# Side-chain chemistry of a minibinder against D-fructose-6-phosphate amidotransferase

A surface that mixes hydrophobic and charged side chains poses a double problem: a binder must shield the former from water without leaving the latter short of partners. The site studied here, on D-fructose-6-phosphate amidotransferase from Alphaproteobacteria, spread such a mixture across helices, strands and loops.

Target sequence: MVALRETFSLPTFRPWRRKQRNGPRSEHRRENVAAYIVVDSAVHDLESFKAYSERVGAVLEAHGGKPIAVAEPEHLEGQWFPSRVVILEFPDEEAARGWYNSSEYQEIIPLRQRAAEDGLVLVRGL

Starting minibinder, 63 residues: QSPEERRRERRLLFAMFDVLYGQLKEAEEEVKENGSSPESEERIRRLKRAMEDILFAAFFYFQ

Structure prediction before any mutation:
């Protein structure tokens, strides 16, 4: 099948349900799509991480954030070997950025950073 | 279930962490006094892993 129809539309970048109305959603309207913070966390200071864990839930809730995955990942391929992965879902990118940049979260970041070798990225959903 | 049940579960998890922390300190003191062994190192590894698991499990009870 040489169906370039699904082509490079790289199906992943445009949900088929996307407004096919005269496509016009192209009228620059931002859709309210979820956003995700993906965390790779290798904890080495359990006391500091506990202090972080005791406080982060309230901050997430205040910004609409919700943990949707918390696991030691199964390695499938490649050279990325994360220790624990946390995926936090937010109503949109603005909420995720608001959380990360909030004074409440910034106040507890040192506890997390002292406790773990970690990385965080923000990913807009489809 | 309810917000109150989730808060109770979080509190129980953190209380369990504190118990394991005490056991970890006892195990570390025993090693300091008597030297380490494969058995004492394994116990310390298991305690630390359990404590870490508790902290990540607490995420299931946010919201």
């Amino acid at each position: 099948m040489v169906a370039l129809r699904e082509t490079f539309s790289l199906p992943t970048f445009r949900p088929w349900r996307r407004k096919q109305r005269n496509g016009p959603r192209s009228e620059h309207r931002r859709e309210n799509v979820a956003a995700y913070i993906v965390v790779d966390s290798a904890v080495h200071d359990l006391e500091s991480f506990k202090a972080y864990s005791e406080r982060v839930g309230a901050v997430l809730e205040a910004h609409g954030g919700k943990p949707i995955a918390v696991a030691e990942p199964e390695h499938l391929e490649g050279q990325w070997f994360p220790s624990r992965v946390v995926i936090l879902e937010f109503p949109d990118e603005e909420a995720a950025r608001g959380w990360y940049n909030s004074s409440e979260y910034q106040e507890i970041i040192p506890l997390r950073q002292r406790a773990a070798e970690d990385g965080l990225v923000l990913v807009r959903g489809l | 279930q309810s917000p109150e049940e989730r808060r109770r579960e979080r509190r129980l998890l953190f209380a369990m962490f504190d118990v394991l922390y005490g056991q970890l300190k006892e195990a570390e003191e025993e090693v300091k006094e008597n030297g380490s062994s494969p058995e004492s190192e394994e116990r310390i590894r298991r305690l630390k892993r359990a404590m870490e698991d508790i902290l990540f499990a607490a995420f299931f009870y946010f919201q």

All structures and changes in binding were computed, and none was measured. A script chose the edits, and each candidate was compared with the best design so far, called the reference. Target residues are identified as such below; all others belong to the binder.

## 1. Ser37 to Thr

Ser37 to Thr was, by prediction, probably a neutral change. The position lay in the loop between the binder's two helices, where neither serine nor threonine made lasting contact with the target. The starting design remained the reference.

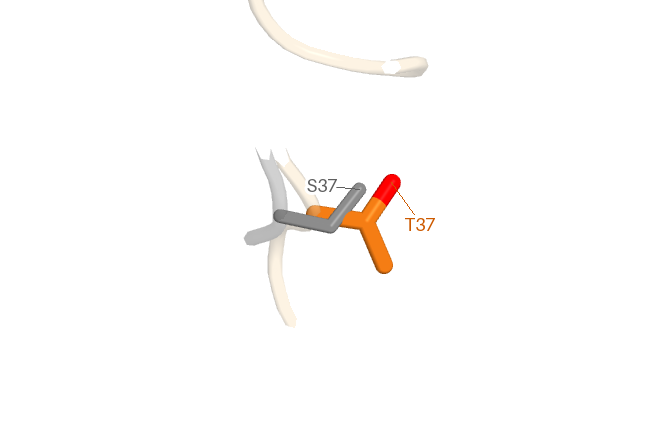
Ser37 to Thr, with the old side chain gray and the new one orange; target residues, blue in the close-ups, are too distant to appear here. Dashes in these pictures mark polar contacts in a single prediction; the description keeps to bonds found in a majority of the models.

## 2. Ser36 to Ala

For Ser36 to Ala, the computed verdict was neutral. This neighbouring loop residue had no stable target partner before or after, so removing its hydroxyl apparently cost the interface nothing. The edit was not kept.

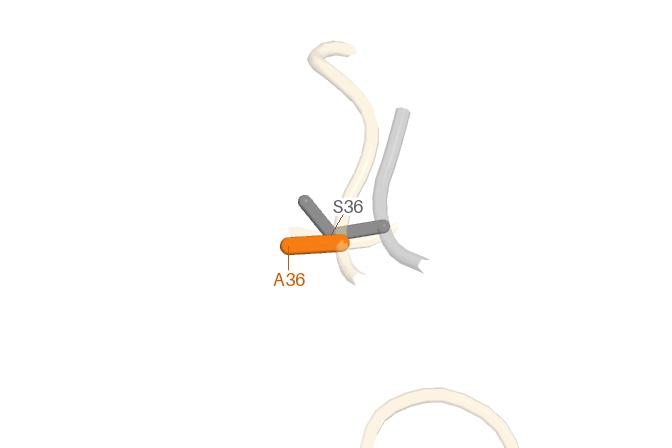
Ser36 to Ala, with no target residue near enough to be drawn.

## 3. Phe62 to Ile

Applied to this binder, Phe62 to Ile was predicted to benefit binding. In the C-terminal tail, phenylalanine had rested on target Val56 and Gly57, whereas isoleucine lay against target Gly57, Leu60, Glu61 and Pro67. Target Glu61 also gained a salt bridge from Arg10 and a backbone hydrogen bond with Gln63, although Leu55 lost contact with target Leu46.

The compact, branched side chain probably suited this patch better than a flat ring, and the new polar contacts may have contributed. This candidate became the reference.

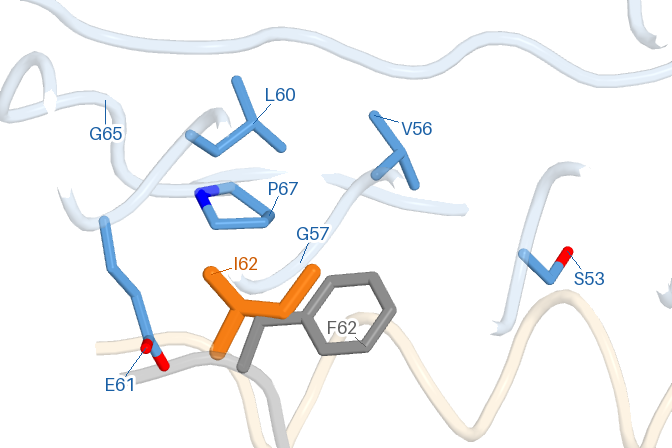
Phe62 to Ile, beside target Val56, Gly57, Leu60, Glu61 and Pro67.

## 4. Edits at positions 21, 61, 62 and 63

Tyr21 to Arg, Tyr61 to Lys, Ile62 to Gln and Gln63 to Glu gave what was modelled as probably a worse binder. In the first helix, Arg21 replaced a hydrogen bond to target Glu47 with a salt bridge, but approached the likewise positive target Lys50. Lys61 lost the tyrosine's faint contact with target Glu61, and Gln62 retained only target Gly57. Glu63 placed a negative charge beside target Glu61, whose bridge to Arg10 disappeared.

Poorer packing and charge repulsion were both plausible causes, though no edit was isolated. None was kept.

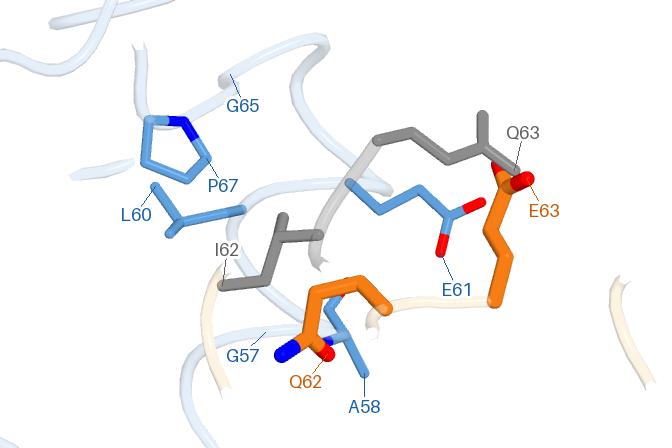
Ile62 to Gln and Gln63 to Glu, beside target Gly57, Leu60, Glu61 and Pro67.

## 5. Tyr21 to Leu

The predicted verdict on Tyr21 to Leu was neutral. Leucine still leaned on target Glu47 but lacked the tyrosine's hydrogen bond to it. Lys25 formed a salt bridge with that same glutamate, perhaps compensating. The reference kept Tyr21.

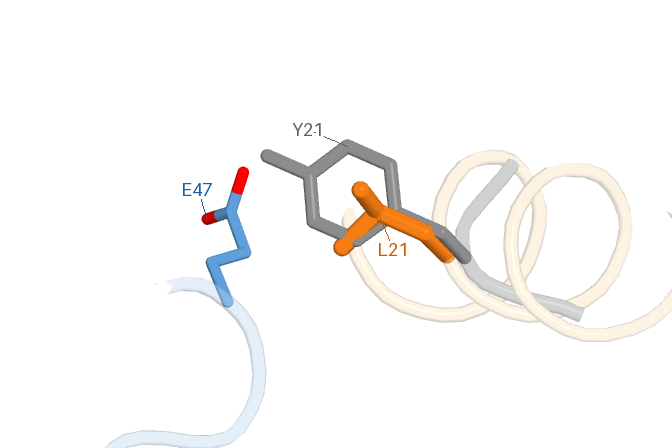
Tyr21 to Leu, beside target Glu47.

## 6. Edits at positions 48, 49, 62 and 63

Applied together, Lys48 to Arg, Arg49 to Leu, Ile62 to Glu and Gln63 to Lys were predicted to be strongly detrimental to binding. In the second helix, Arg48 preserved the contact with target Leu46. Leu49 removed a positive charge near target Arg84 but forfeited the salt bridge to target Glu72. Glu62 touched only target Gly57, Lys63 moved to target Lys66, and Arg10 lost its bridge to target Glu61.

The broken ion pairs and a carboxylate at a largely nonpolar patch may have shared responsibility. The reference was unchanged.

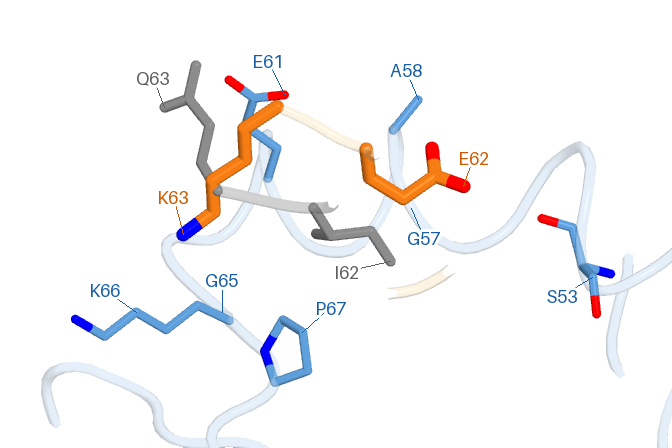
Ile62 to Glu and Gln63 to Lys, beside target Gly57, Glu61, Lys66 and Pro67.

## 7. Edits at positions 10, 14, 53 and 60

Arg10 to Gln, Phe14 to Leu, Asp53 to Glu and Phe60 to Leu probably made a far worse binder, according to the prediction. In the first helix, uncharged Gln10 lost the salt bridge to target Glu61, and the smaller Leu14 kept target Lys50 and Glu54 but no longer reached target Ser53. Glu53 still paired with target Arg84, though its longer side chain came near the negative target Glu72. Position 60 only grazed target Val70 in either form.

Several small penalties may have accumulated, and the set was discarded.

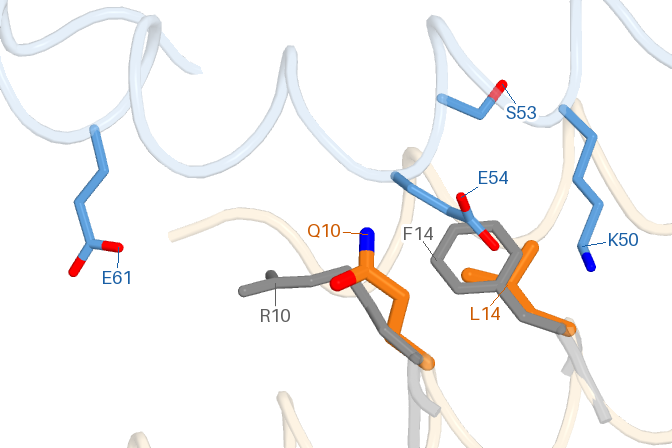
Phe14 to Leu and Arg10 to Gln, beside target Lys50, Ser53, Glu54 and Glu61.

## 8. Edits at positions 10, 52, 56 and 61

For Arg10 to Tyr, Glu52 to Tyr, Phe56 to Pro and Tyr61 to Asn, the verdict was a large predicted loss. The candidate could not be placed reliably on the target, so its contacts were unknown. In the reference, Phe56 had nestled among target Val43, Phe49, Val70, Arg84 and Val86.

Proline lacks both that aromatic surface and the backbone amide hydrogen a helix needs. It was therefore a reasonable suspect, although the other edits could also have mattered. None was retained.

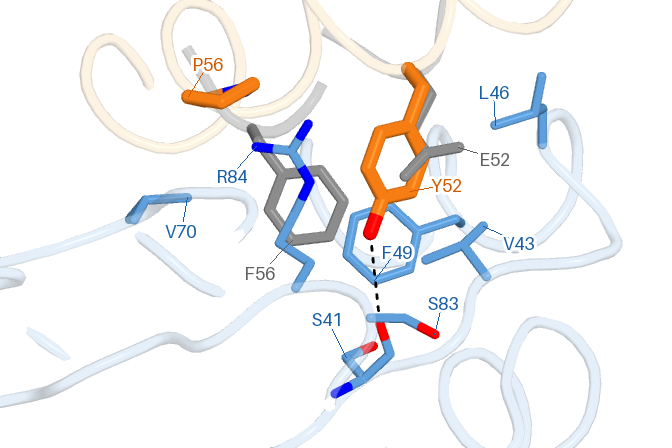
Phe56 to Pro and Glu52 to Tyr, with target Val43, Leu46, Phe49, Val70 and Arg84.

## 9. Pro3 to Ala

Applied to the reference, Pro3 to Ala was predicted to be neutral for binding. Neither residue engaged the target steadily from the beginning of the first helix, and proline stayed.

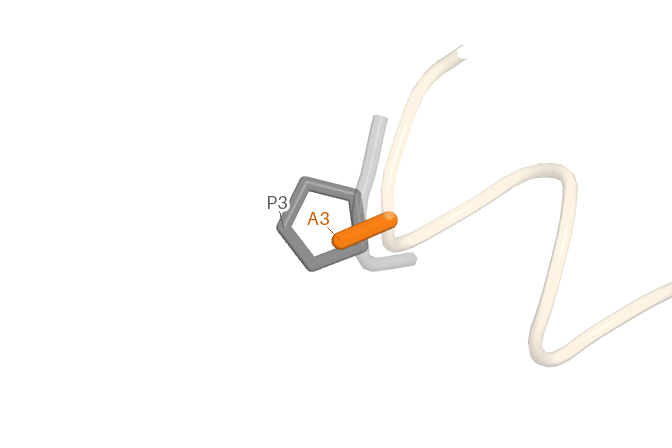
Pro3 to Ala, with no target residue near enough to be drawn.

## 10. Edits at positions 17, 55, 62 and 63

Phe17 to Gln, Leu55 to Met, Ile62 to Phe and Gln63 to Lys yielded what was computed to be probably a much poorer binder. Gln17 kept target Lys50 but lost target Leu46, and Met55 exchanged target Lys50 for target Ser53. Phe62 lay on target Gly57 and Ala58, leaving most of the isoleucine's patch, while Lys63 lost the backbone hydrogen bond with target Glu61.

The whole binder shifted and the Arg10 salt bridge broke, suggesting a disturbance spread across the interface. The reference stood.

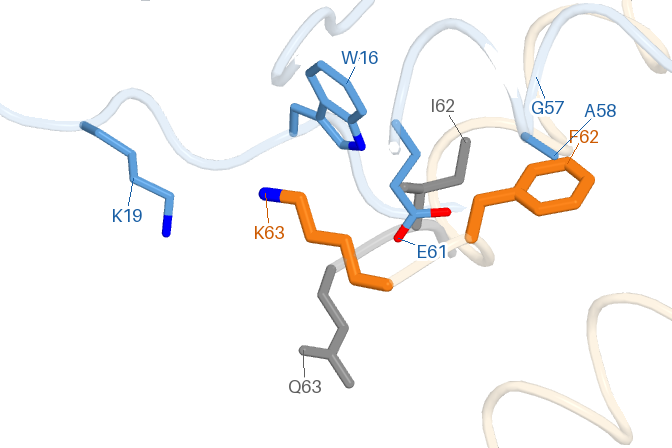
Ile62 to Phe and Gln63 to Lys, with the old binder overlaid on the new pose, beside target Trp16, Lys19, Gly57, Ala58 and Glu61.

## 11. Edits at positions 21, 49, 54 and 58

The computed verdict on Tyr21 to Leu, Arg49 to Lys, Ile54 to Leu and Ala58 to Thr was a gain. Leu21 again touched target Glu47 without a hydrogen bond. Lys49, like arginine, paired with target Glu72 while lying near target Arg84. Position 54 made no lasting target contact in either form, and Thr58 added only a glancing one with target Ser53. Asp53 came close to the like-charged target Glu72.

These contacts did not explain the gain. Tyr21 to Leu had been neutral alone, which pointed to the other edits or their combination. All four were carried into the new reference.

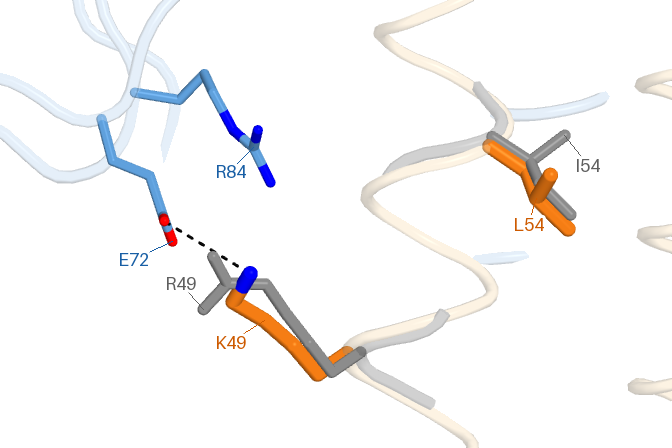
Arg49 to Lys and Ile54 to Leu, with target Glu72 and Arg84.

## 12. Pro3 to Ala

Applied to the new reference, Pro3 to Ala was again predicted to be neutral. The position remained outside the interface with either side chain, and the edit was not adopted.

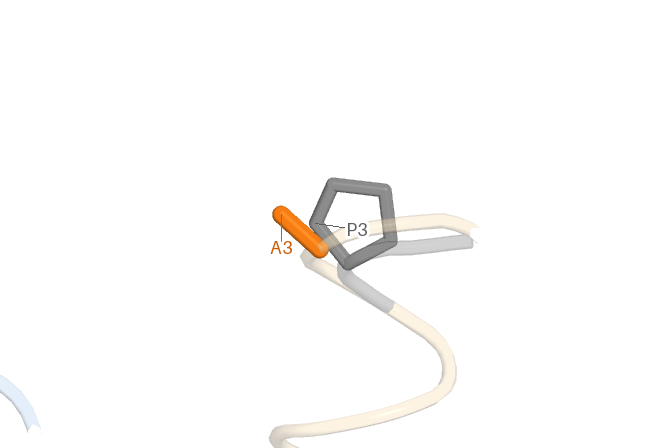
Pro3 to Ala, with the target too distant to be drawn.

## 13. Phe17 to Tyr

Phe17 to Tyr was modelled as probably a neutral change. Phenylalanine had covered target Leu46 and Lys50. Tyrosine kept the lysine contact and traded packing on the leucine for a hydrogen bond to its backbone. Elsewhere, Glu52 reached target Val43 and Leu21 left target Glu47. Gains and losses seemingly balanced, and Phe17 stayed.

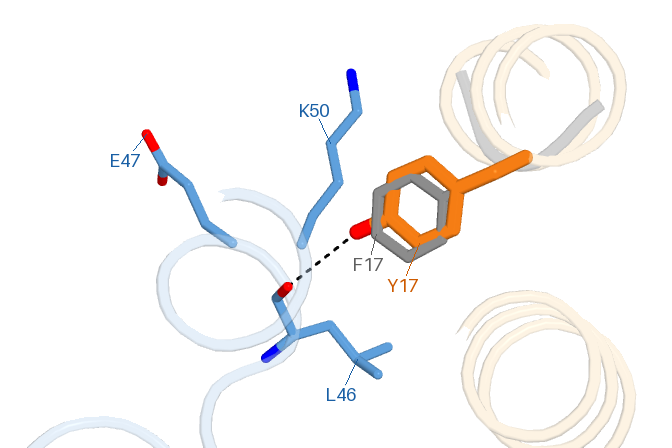
Phe17 to Tyr, beside target Leu46, Glu47 and Lys50.

## 14. Leu55 to Phe

For Leu55 to Phe, the predicted verdict was a large loss. From the second helix, phenylalanine preserved the leucine's contacts with target Phe49 and Lys50 and added target Leu46. One turn along, however, Phe59 lost target Val56. The ring may have been too bulky to let the helix seat properly, so an extra contact did not mean a better fit. Leu55 was retained.

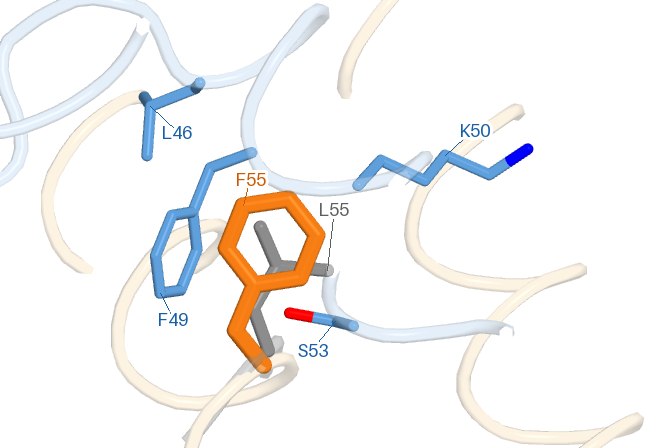
Leu55 to Phe, beside target Leu46, Phe49, Lys50 and Ser53.

## 15. Edits at positions 14, 49, 52 and 56

Applied jointly, Phe14 to Ile, Lys49 to Arg, Glu52 to Tyr and Phe56 to Leu were predicted to harm binding greatly. Ile14 lost target Ser53 and Glu54, while Arg49 reproduced the lysine's contacts. Tyr52 gained a hydrogen bond to target Ser41 and packing against target Val43 and Phe49, but gave up target Leu46 and the salt bridge to target Arg84. Leu56 reached only target Phe49 and Val70.

Reduced aromatic coverage at positions 14 and 56 was a plausible cause, inseparable here from the other changes. The set was not kept.

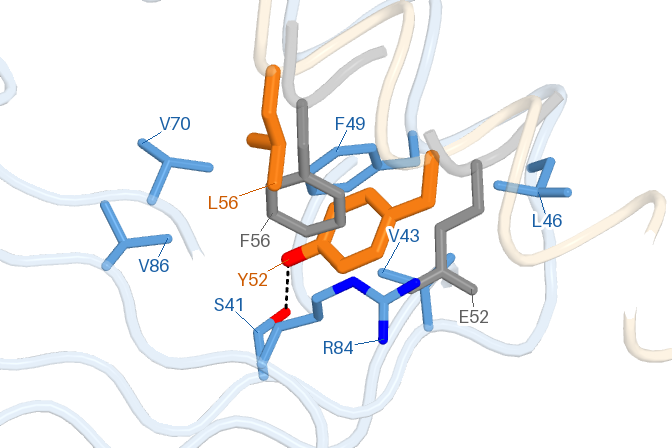
Phe56 to Leu and Glu52 to Tyr, beside target Ser41, Val43, Phe49, Val70, Arg84 and Val86.

## 16. Phe17 to His

Phe17 to His was, by prediction, probably a worse choice for binding. The smaller, more polar ring stayed on target Lys50 but lost target Leu46, without the hydrogen bond that tyrosine had made in exchange. Leu21 also left target Glu47, but that had happened with tyrosine too, so the uncompensated loss of target Leu46 seemed the likelier cause. The reference kept Phe17.

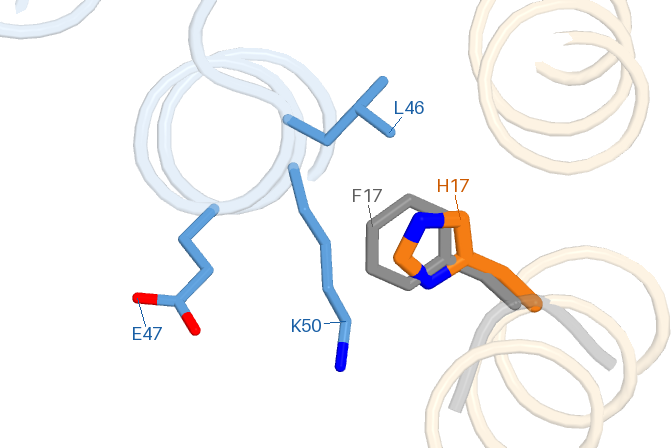
Phe17 to His, beside target Leu46, Glu47 and Lys50.

## The final design and the preferences of the site

The best design was candidate 11, which carried Phe62 to Ile together with Tyr21 to Leu, Arg49 to Lys, Ile54 to Leu and Ala58 to Thr. It was predicted to bind far better than the start, with a confidently modelled interface.

Final sequence: QSPEERRRERRLLFAMFDVLLGQLKEAEEEVKENGSSPESEERIRRLKKAMEDLLFATFFYIQ

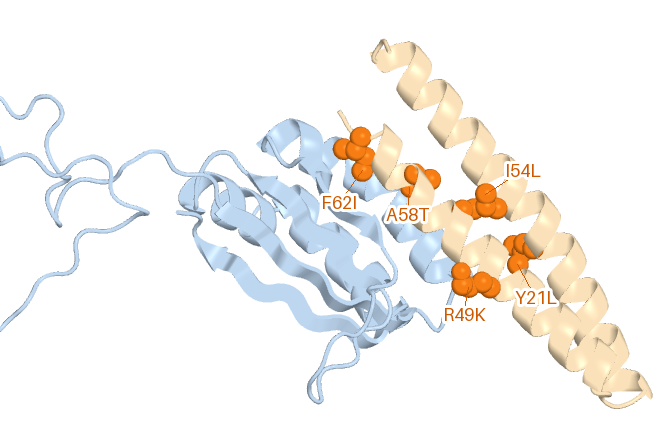
The final complex, with the target pale blue, the binder pale orange and the side chains that differ from the start as orange spheres.

The predictions favoured a closely fitted hydrophobic centre. Phe56 lay among target Val43, Phe49, Val70 and Val86, and Phe14 along target Lys50, Ser53 and Glu54; replacing either fared badly, though only ever alongside other edits. The unedited Met51 and Phe59 extended this surface. Single edits gave the clearest guidance: isoleucine over phenylalanine at position 62, leucine over phenylalanine at 55, and phenylalanine or tyrosine over histidine at 17.

Around that centre, the favoured design matched charges. Arg10, Lys25 and Lys49 paired with target Glu61, Glu47 and Glu72 respectively, Asp18 with target Lys50, and Glu52 and Asp53 with target Arg84, although none of these binder residues was edited alone. The edits at positions 3, 36 and 37 offered no predicted benefit. The predictions argued against an aromatic ring at position 55 and, less directly, against polar residues at 62, proline at 56, and changes that broke these ion pairs or set an acid beside target Glu61.